Engineer: The target is a MoaD/ThiS family protein from a Candidatus Bathyarchaeota archaeon: MIRVNLVILDENLRKIIGNKEIAFELSEDEATIEGLIMEAVKRYGCTILETFFKPGNSILLNGQNIEFLGGIKAKLSDGDRVAIMPLIAGGSKGKELYFTISIL

The starting minibinder is: SEPPLTPEERRDRMIMIEILASDDEDEGIEYLRRNNIPLDPEKLVEIYEKHMPGMEEDEEFFARFIRRLAEEVRRERQ

Backbone model:
Amino acid sequence: MIRVNLVILDENLRKIIGNKEIAFELSEDEATIEGLIMEAVKRYGCTILETFFKPGNSILLNGQNIEFLGGIKAKLSDGDRVAIMPLIAGGSKGKELYFTISIL
Amino acid sequence: SEPPLTPEERRDRMIMIEILASDDEDEGIEYLRRNNIPLDPEKLVEIYEKHMPGMEEDEEFFARFIRRLAEEVRRERQ
Repeated sequence: MIRVNLVILDENLRKIIGNKEIAFELSEDEATIEGLIMEAVKRYGCTILETFFKPGNSILLNGQNIEFLGGIKAKLSDGDRVAIMPLIAGGSKGKELYFTISIL
Repeated sequence: SEPPLTPEERRDRMIMIEILASDDEDEGIEYLRRNNIPLDPEKLVEIYEKHMPGMEEDEEFFARFIRRLAEEVRRERQ
């Protein structure tokens, strides 16, 4: 058994799940991104599947896009952190952060 | 398509992800201390801008986090 955490960066999914992070325990023969997705869908239904594969979203394993690690066949180890990162919105970042920087 | 990240860039991205996953600002600061990450508000803002999407909820949380971190840094200098 390995323990993997899914970090939720998607605002809508956070609201549905009620958490920023979800822990999963996977058997060693299920220790891939695909295995994590299957277990997440079993627990939360098809809504989470949509988030994993929404165009523009990236699946990250320990900060690296899984497309460089074998895609959904990428292997997981105990303590790994997986994130779903939404498409970066662009250059007009919020005025509150800019203001905070200005008074540092 | 993004090029593969260097180990340094992966670490920086993970720092931001862990801060944003924190339940509150104090938990985020504790994460930095536990991992011996310097308490440097300006550097952390730079990293955030490079690696994170600009979603409103995350930006509001990160701004609060940076304000609390700056207060912590000032307190320690006294």

Analyst: All structures and binding effects here are predicted, with no binder made or measured.

Engineer: Binder Ile17 rests on target Val7 and Ala83, and binder Ile66 on target Thr100 and Leu104. Does Ile17 to Leu with Ile66 to Pro improve or worsen binding?

Analyst: It greatly worsens predicted binding, and no reliable complex emerges. Proline probably disturbs the binder's fourth helix, though the leucine may contribute.

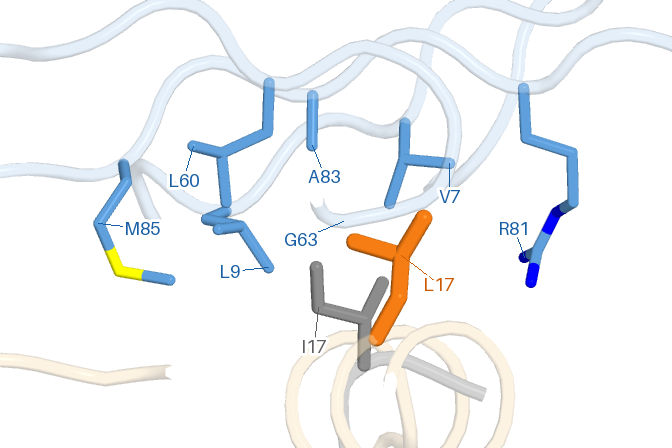
Binder Ile17 to Leu, old side chain gray and new orange, with target residues including Val7 and Ala83 in blue. Each close-up shows one of several predicted models, with close polar atoms joined by dashes; the description keeps to bonds found in a majority of the models.

Engineer: Binder loop residue Met52 touches target Met85. Does Met52 to Phe disrupt association?

Analyst: Yes, modelled association weakens. The ring reaches target Leu9 as well as Met85, but binder Glu59 loses its hydrogen bond to target Gly94. The extra bulk may shift the binder.

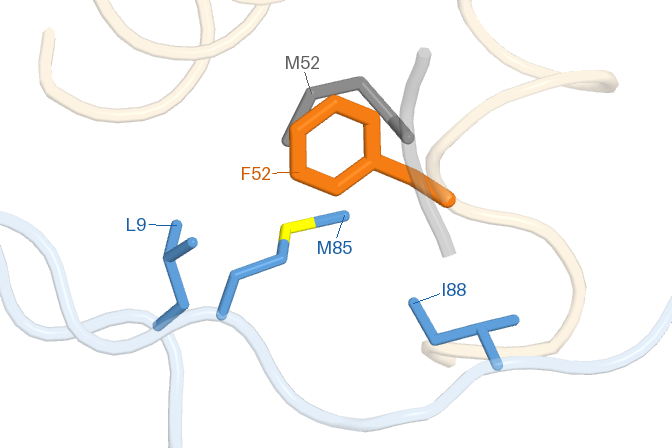
Binder Met52 to Phe, with target Leu9, Met85 and Ile88.

Engineer: In the binder's first helix, Arg13 hydrogen-bonds to the target's Gly63 backbone and touches its Met85. Is Arg13 to Lys beneficial?

Analyst: No, it is predicted to be detrimental, leaving the binder's placement uncertain. Lysine keeps the charge, so arginine's reach and hydrogen-bonding geometry probably matter.

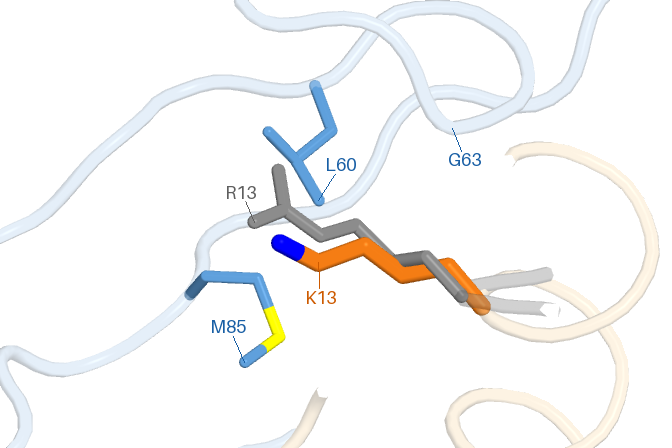
Binder Arg13 to Lys, with target Leu60, Gly63 and Met85.

Engineer: On the same helix, Arg10 lies against target Gln64. Does Arg10 to Gln help or hurt?

Analyst: It helps predicted binding, and this candidate becomes the incumbent. Glutamine settles against target Asn62 and Gly63, hydrogen-bonding to the former's backbone. A shorter amide seems to suit this loop.

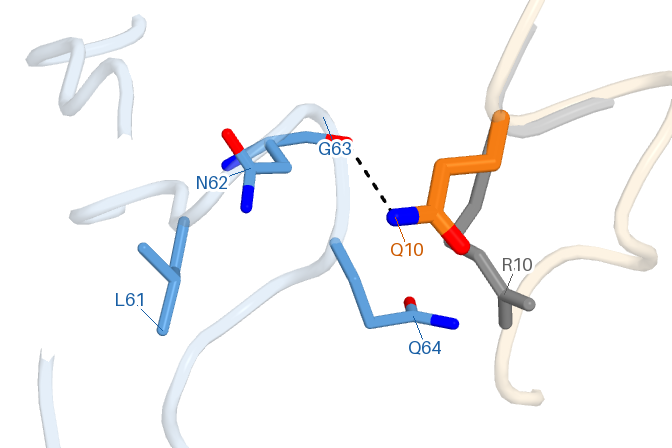
Binder Arg10 to Gln, with target Asn62, Gly63 and Gln64.

Engineer: Binder Arg13 still bonds to target Gly63. Does Arg13 to Leu disrupt association?

Analyst: Yes, severely in the prediction, which finds no dependable arrangement. Leucine's side chain cannot donate that hydrogen bond, a likely cause.

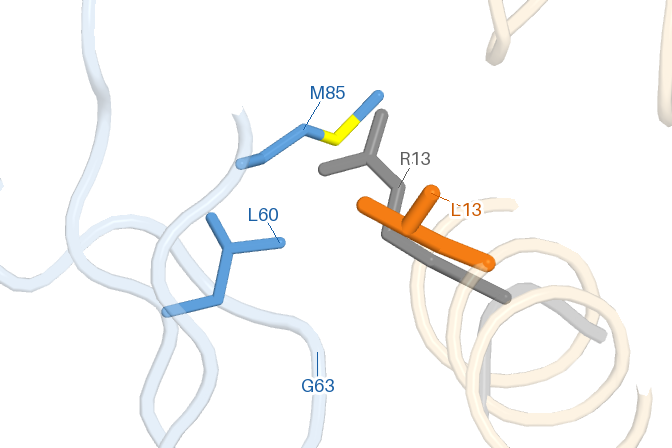
Binder Arg13 to Leu, with target Leu60, Gly63 and Met85.

Engineer: Is Arg13 to Leu beneficial when paired with Met52 to Leu, changing the binder's contacts with both target Gly63 and Met85?

Analyst: No, computed engagement falls far below the incumbent's, again without a credible complex. Losing the arginine could explain that alone, so the second mutation's effect is unclear.

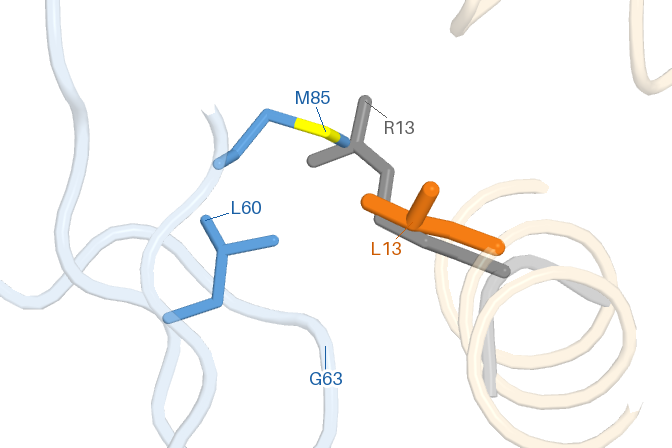
Binder Arg13 to Leu in the paired candidate, with target Gly63 and Met85.

Engineer: Binder Glu18 forms a salt bridge with target Arg81 but sits near target Glu21, while binder Glu60 has no consistent partner. How does Glu18 to Asp with Glu60 to Arg affect binding?

Analyst: Predicted binding improves, and both carry forward. Binder Asp18 keeps the bridge, and binder Arg60, in the fourth helix, meets target Glu96. Shortening one acid may ease repulsion, and reversing the other's charge may add attraction, but neither effect is isolated.

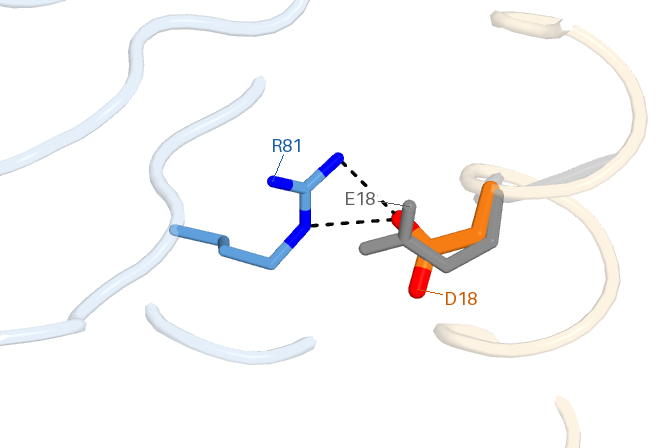
Binder Glu18 to Asp, with target Arg81.

Engineer: Pro4, in the binder's opening loop, leans on target Phe68. Does Pro4 to Tyr disrupt association?

Analyst: Yes, association is expected to weaken. Tyrosine touches target Phe68 and Gln64, but binder Leu5 stops nestling against the latter. Proline's rigidity may help position this loop.

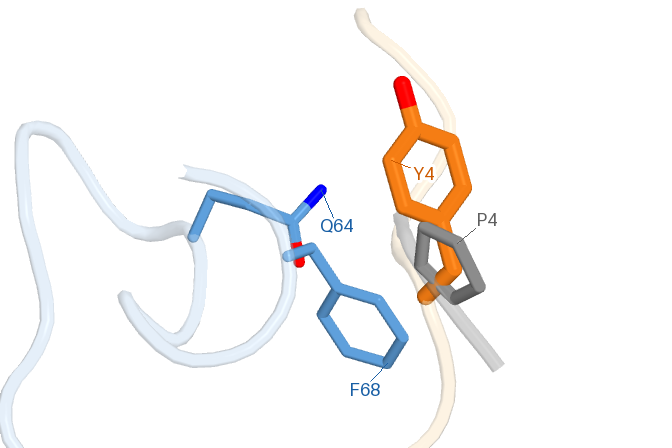
Binder Pro4 to Tyr, with target Gln64 and Phe68.

Engineer: Binder Leu20 bonds through its backbone to target Lys20, and binder Glu49 grazes target Ile101. Is Leu20 to Ile with Glu49 to Arg beneficial?

Analyst: No, it is predicted to be inconsequential, so the incumbent stays. The backbone bond survives and the arginine only skims target Tyr98 and Ile101, which may explain why little changes.

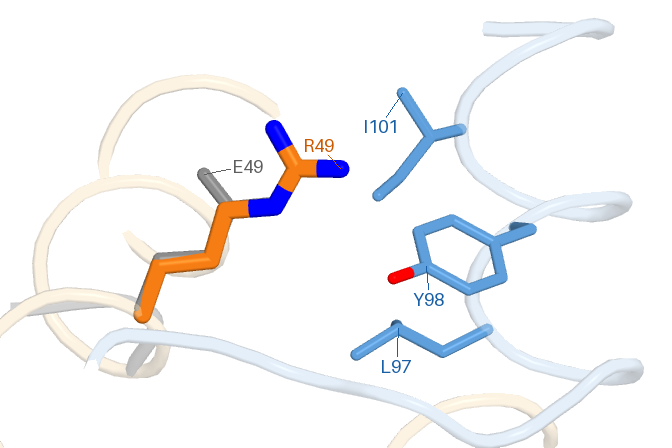
Binder Glu49 to Arg, with target Leu97, Tyr98 and Ile101.

Engineer: Binder Glu2 and Glu42 just brush target Phe68 and Leu104, respectively. Does Glu2 to Val with Glu42 to Arg improve or worsen binding?

Analyst: It sharply worsens modelled binding. The valine stays peripheral and the arginine bonds to the target's Leu104 backbone, but binder Arg13 and Glu57 lose their hydrogen bonds to target Gly63 and Glu11. Those distant losses may outweigh the gain.

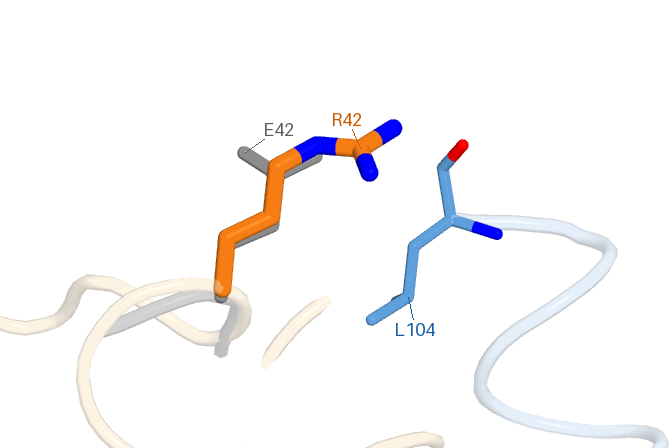
Binder Glu42 to Arg, with target Leu104.

Engineer: Binder Asp18 pairs with target Arg81. Does Asp18 to Trp disrupt association?

Analyst: Yes, predicted association suffers badly, with no trustworthy placement. Replacing a salt bridge with a bulky, uncharged ring is the probable cause.

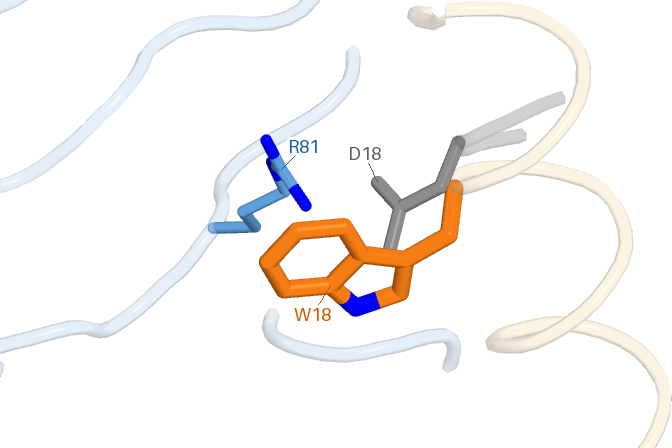
Binder Asp18 to Trp, with target Arg81.

Engineer: Binder Ser22 makes a backbone hydrogen bond to target Lys20, and binder Asp58 a salt bridge with target Arg14. Is Ser22 to Tyr with Asp58 to Leu beneficial?

Analyst: No, it is computed to be detrimental. Tyrosine keeps the backbone bond, but leucine gives up the bridge and only grazes target Leu9. Binder Leu20 and Glu57 also lose backbone bonds, so lost polar contacts may be responsible.

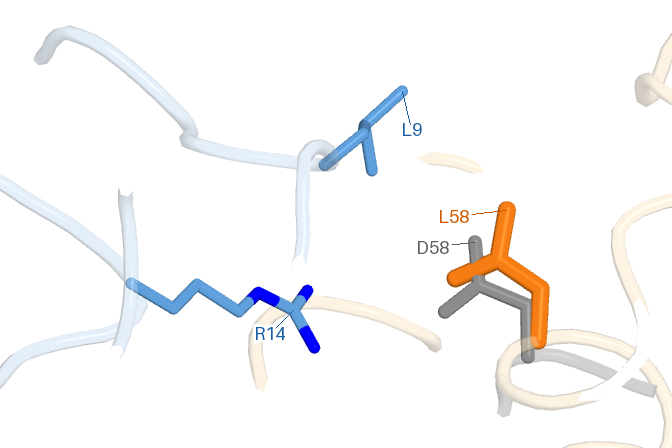
Binder Asp58 to Leu, with target Leu9 and Arg14.

Engineer: Binder Met14 lies across target Asn62, Gly63 and Arg81, and binder Glu57 meets the like-charged target Glu11. Does Met14 to Thr with Glu57 to Asp help or hurt?

Analyst: It hurts predicted binding. Threonine bonds to the target's Asn62 backbone but loses methionine's broad contact, while aspartate behaves much like glutamate. The lost packing seems the likelier cause, though it is not isolated.

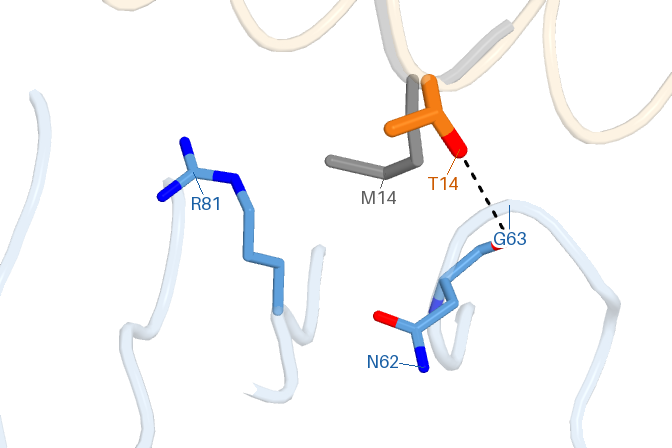
Binder Met14 to Thr, with target Asn62, Gly63 and Arg81.

Engineer: Val45, in the binder's third helix, touches target Ile101, and binder Asp58 still pairs with target Arg14. Does Val45 to Ile with Asp58 to Asn disrupt association?

Analyst: No, modelled association is promoted, making this candidate the incumbent. Isoleucine keeps the same partner, while asparagine hydrogen-bonds to the target's Arg14 and Leu9 backbone. Binder Leu20 gains contacts with both as well. This network may more than replace the salt bridge, though the larger isoleucine could also contribute.

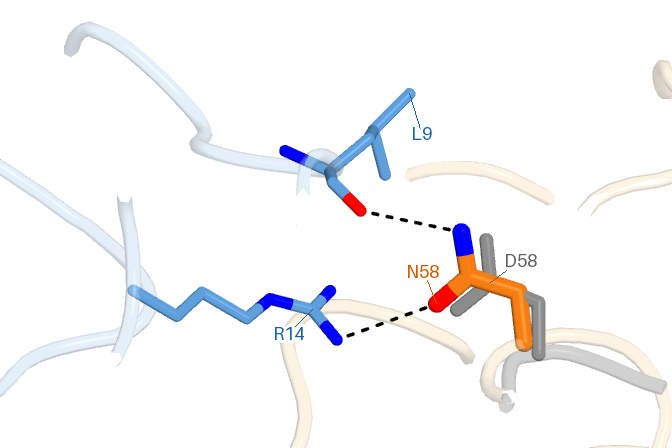
Binder Asp58 to Asn, with target Leu9 and Arg14.

Engineer: Binder Asp18 retains its bridge to target Arg81. Is Asp18 to Leu beneficial?

Analyst: No, it is predicted to be highly detrimental. Leucine still touches that arginine but cannot pair with its charge. With tryptophan also faring poorly, an acid appears important here.

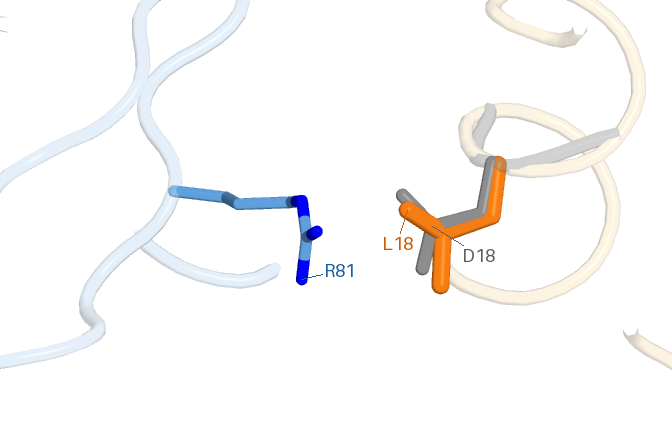
Binder Asp18 to Leu, with target Arg81.

Engineer: Binder Phe61 lightly contacts target Lys20, and binder Arg67 hydrogen-bonds to target Thr100. Does Phe61 to Gln with Arg67 to Leu improve or worsen binding?

Analyst: Computed binding is far worse. The binder sits differently, with glutamine brushing target Glu11 and leucine finding no lasting partner. The lost bond may matter, or the phenylalanine may support the binder's own fold.

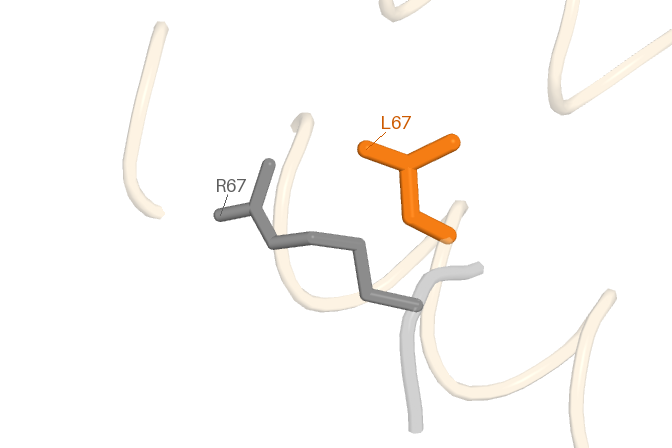
Binder Arg67 to Leu, with the old binder overlaid on the new pose and no target residue near enough to draw.

Engineer: Which design is best overall?

Analyst: The incumbent carrying Arg10 to Gln, Glu18 to Asp, Val45 to Ile, Asp58 to Asn and Glu60 to Arg. It is predicted to bind far better than the start, through a confidently modelled interface: SEPPLTPEEQRDRMIMIDILASDDEDEGIEYLRRNNIPLDPEKLIEIYEKHMPGMEENERFFARFIRRLAEEVRRERQ

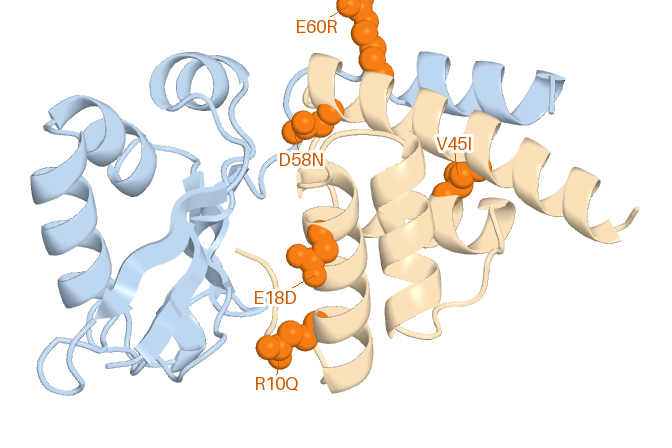
The final complex, target pale blue and binder pale orange, with side chains that differ from the start as orange spheres.

Engineer: What does this target want from a binder?

Analyst: Along the binder's first helix, the predictions favor Gln10 and Arg13 for hydrogen bonds to the target's Asn62 and Gly63 backbone, and an acid at position 18 facing target Arg81. Paired mutations give less certain support for a long hydrophobic side chain at binder position 14, a branched one at 45 against target Ile101, a small hydrogen-bonding one at 58 beside target Leu9 and Arg14, and arginines at 60 and 67 facing target Glu96 and Thr100.

The predictions disfavor lysine or leucine at binder position 13, hydrophobic residues at 18, aromatic replacements for binder Pro4 and Met52, and probably proline within the fourth helix.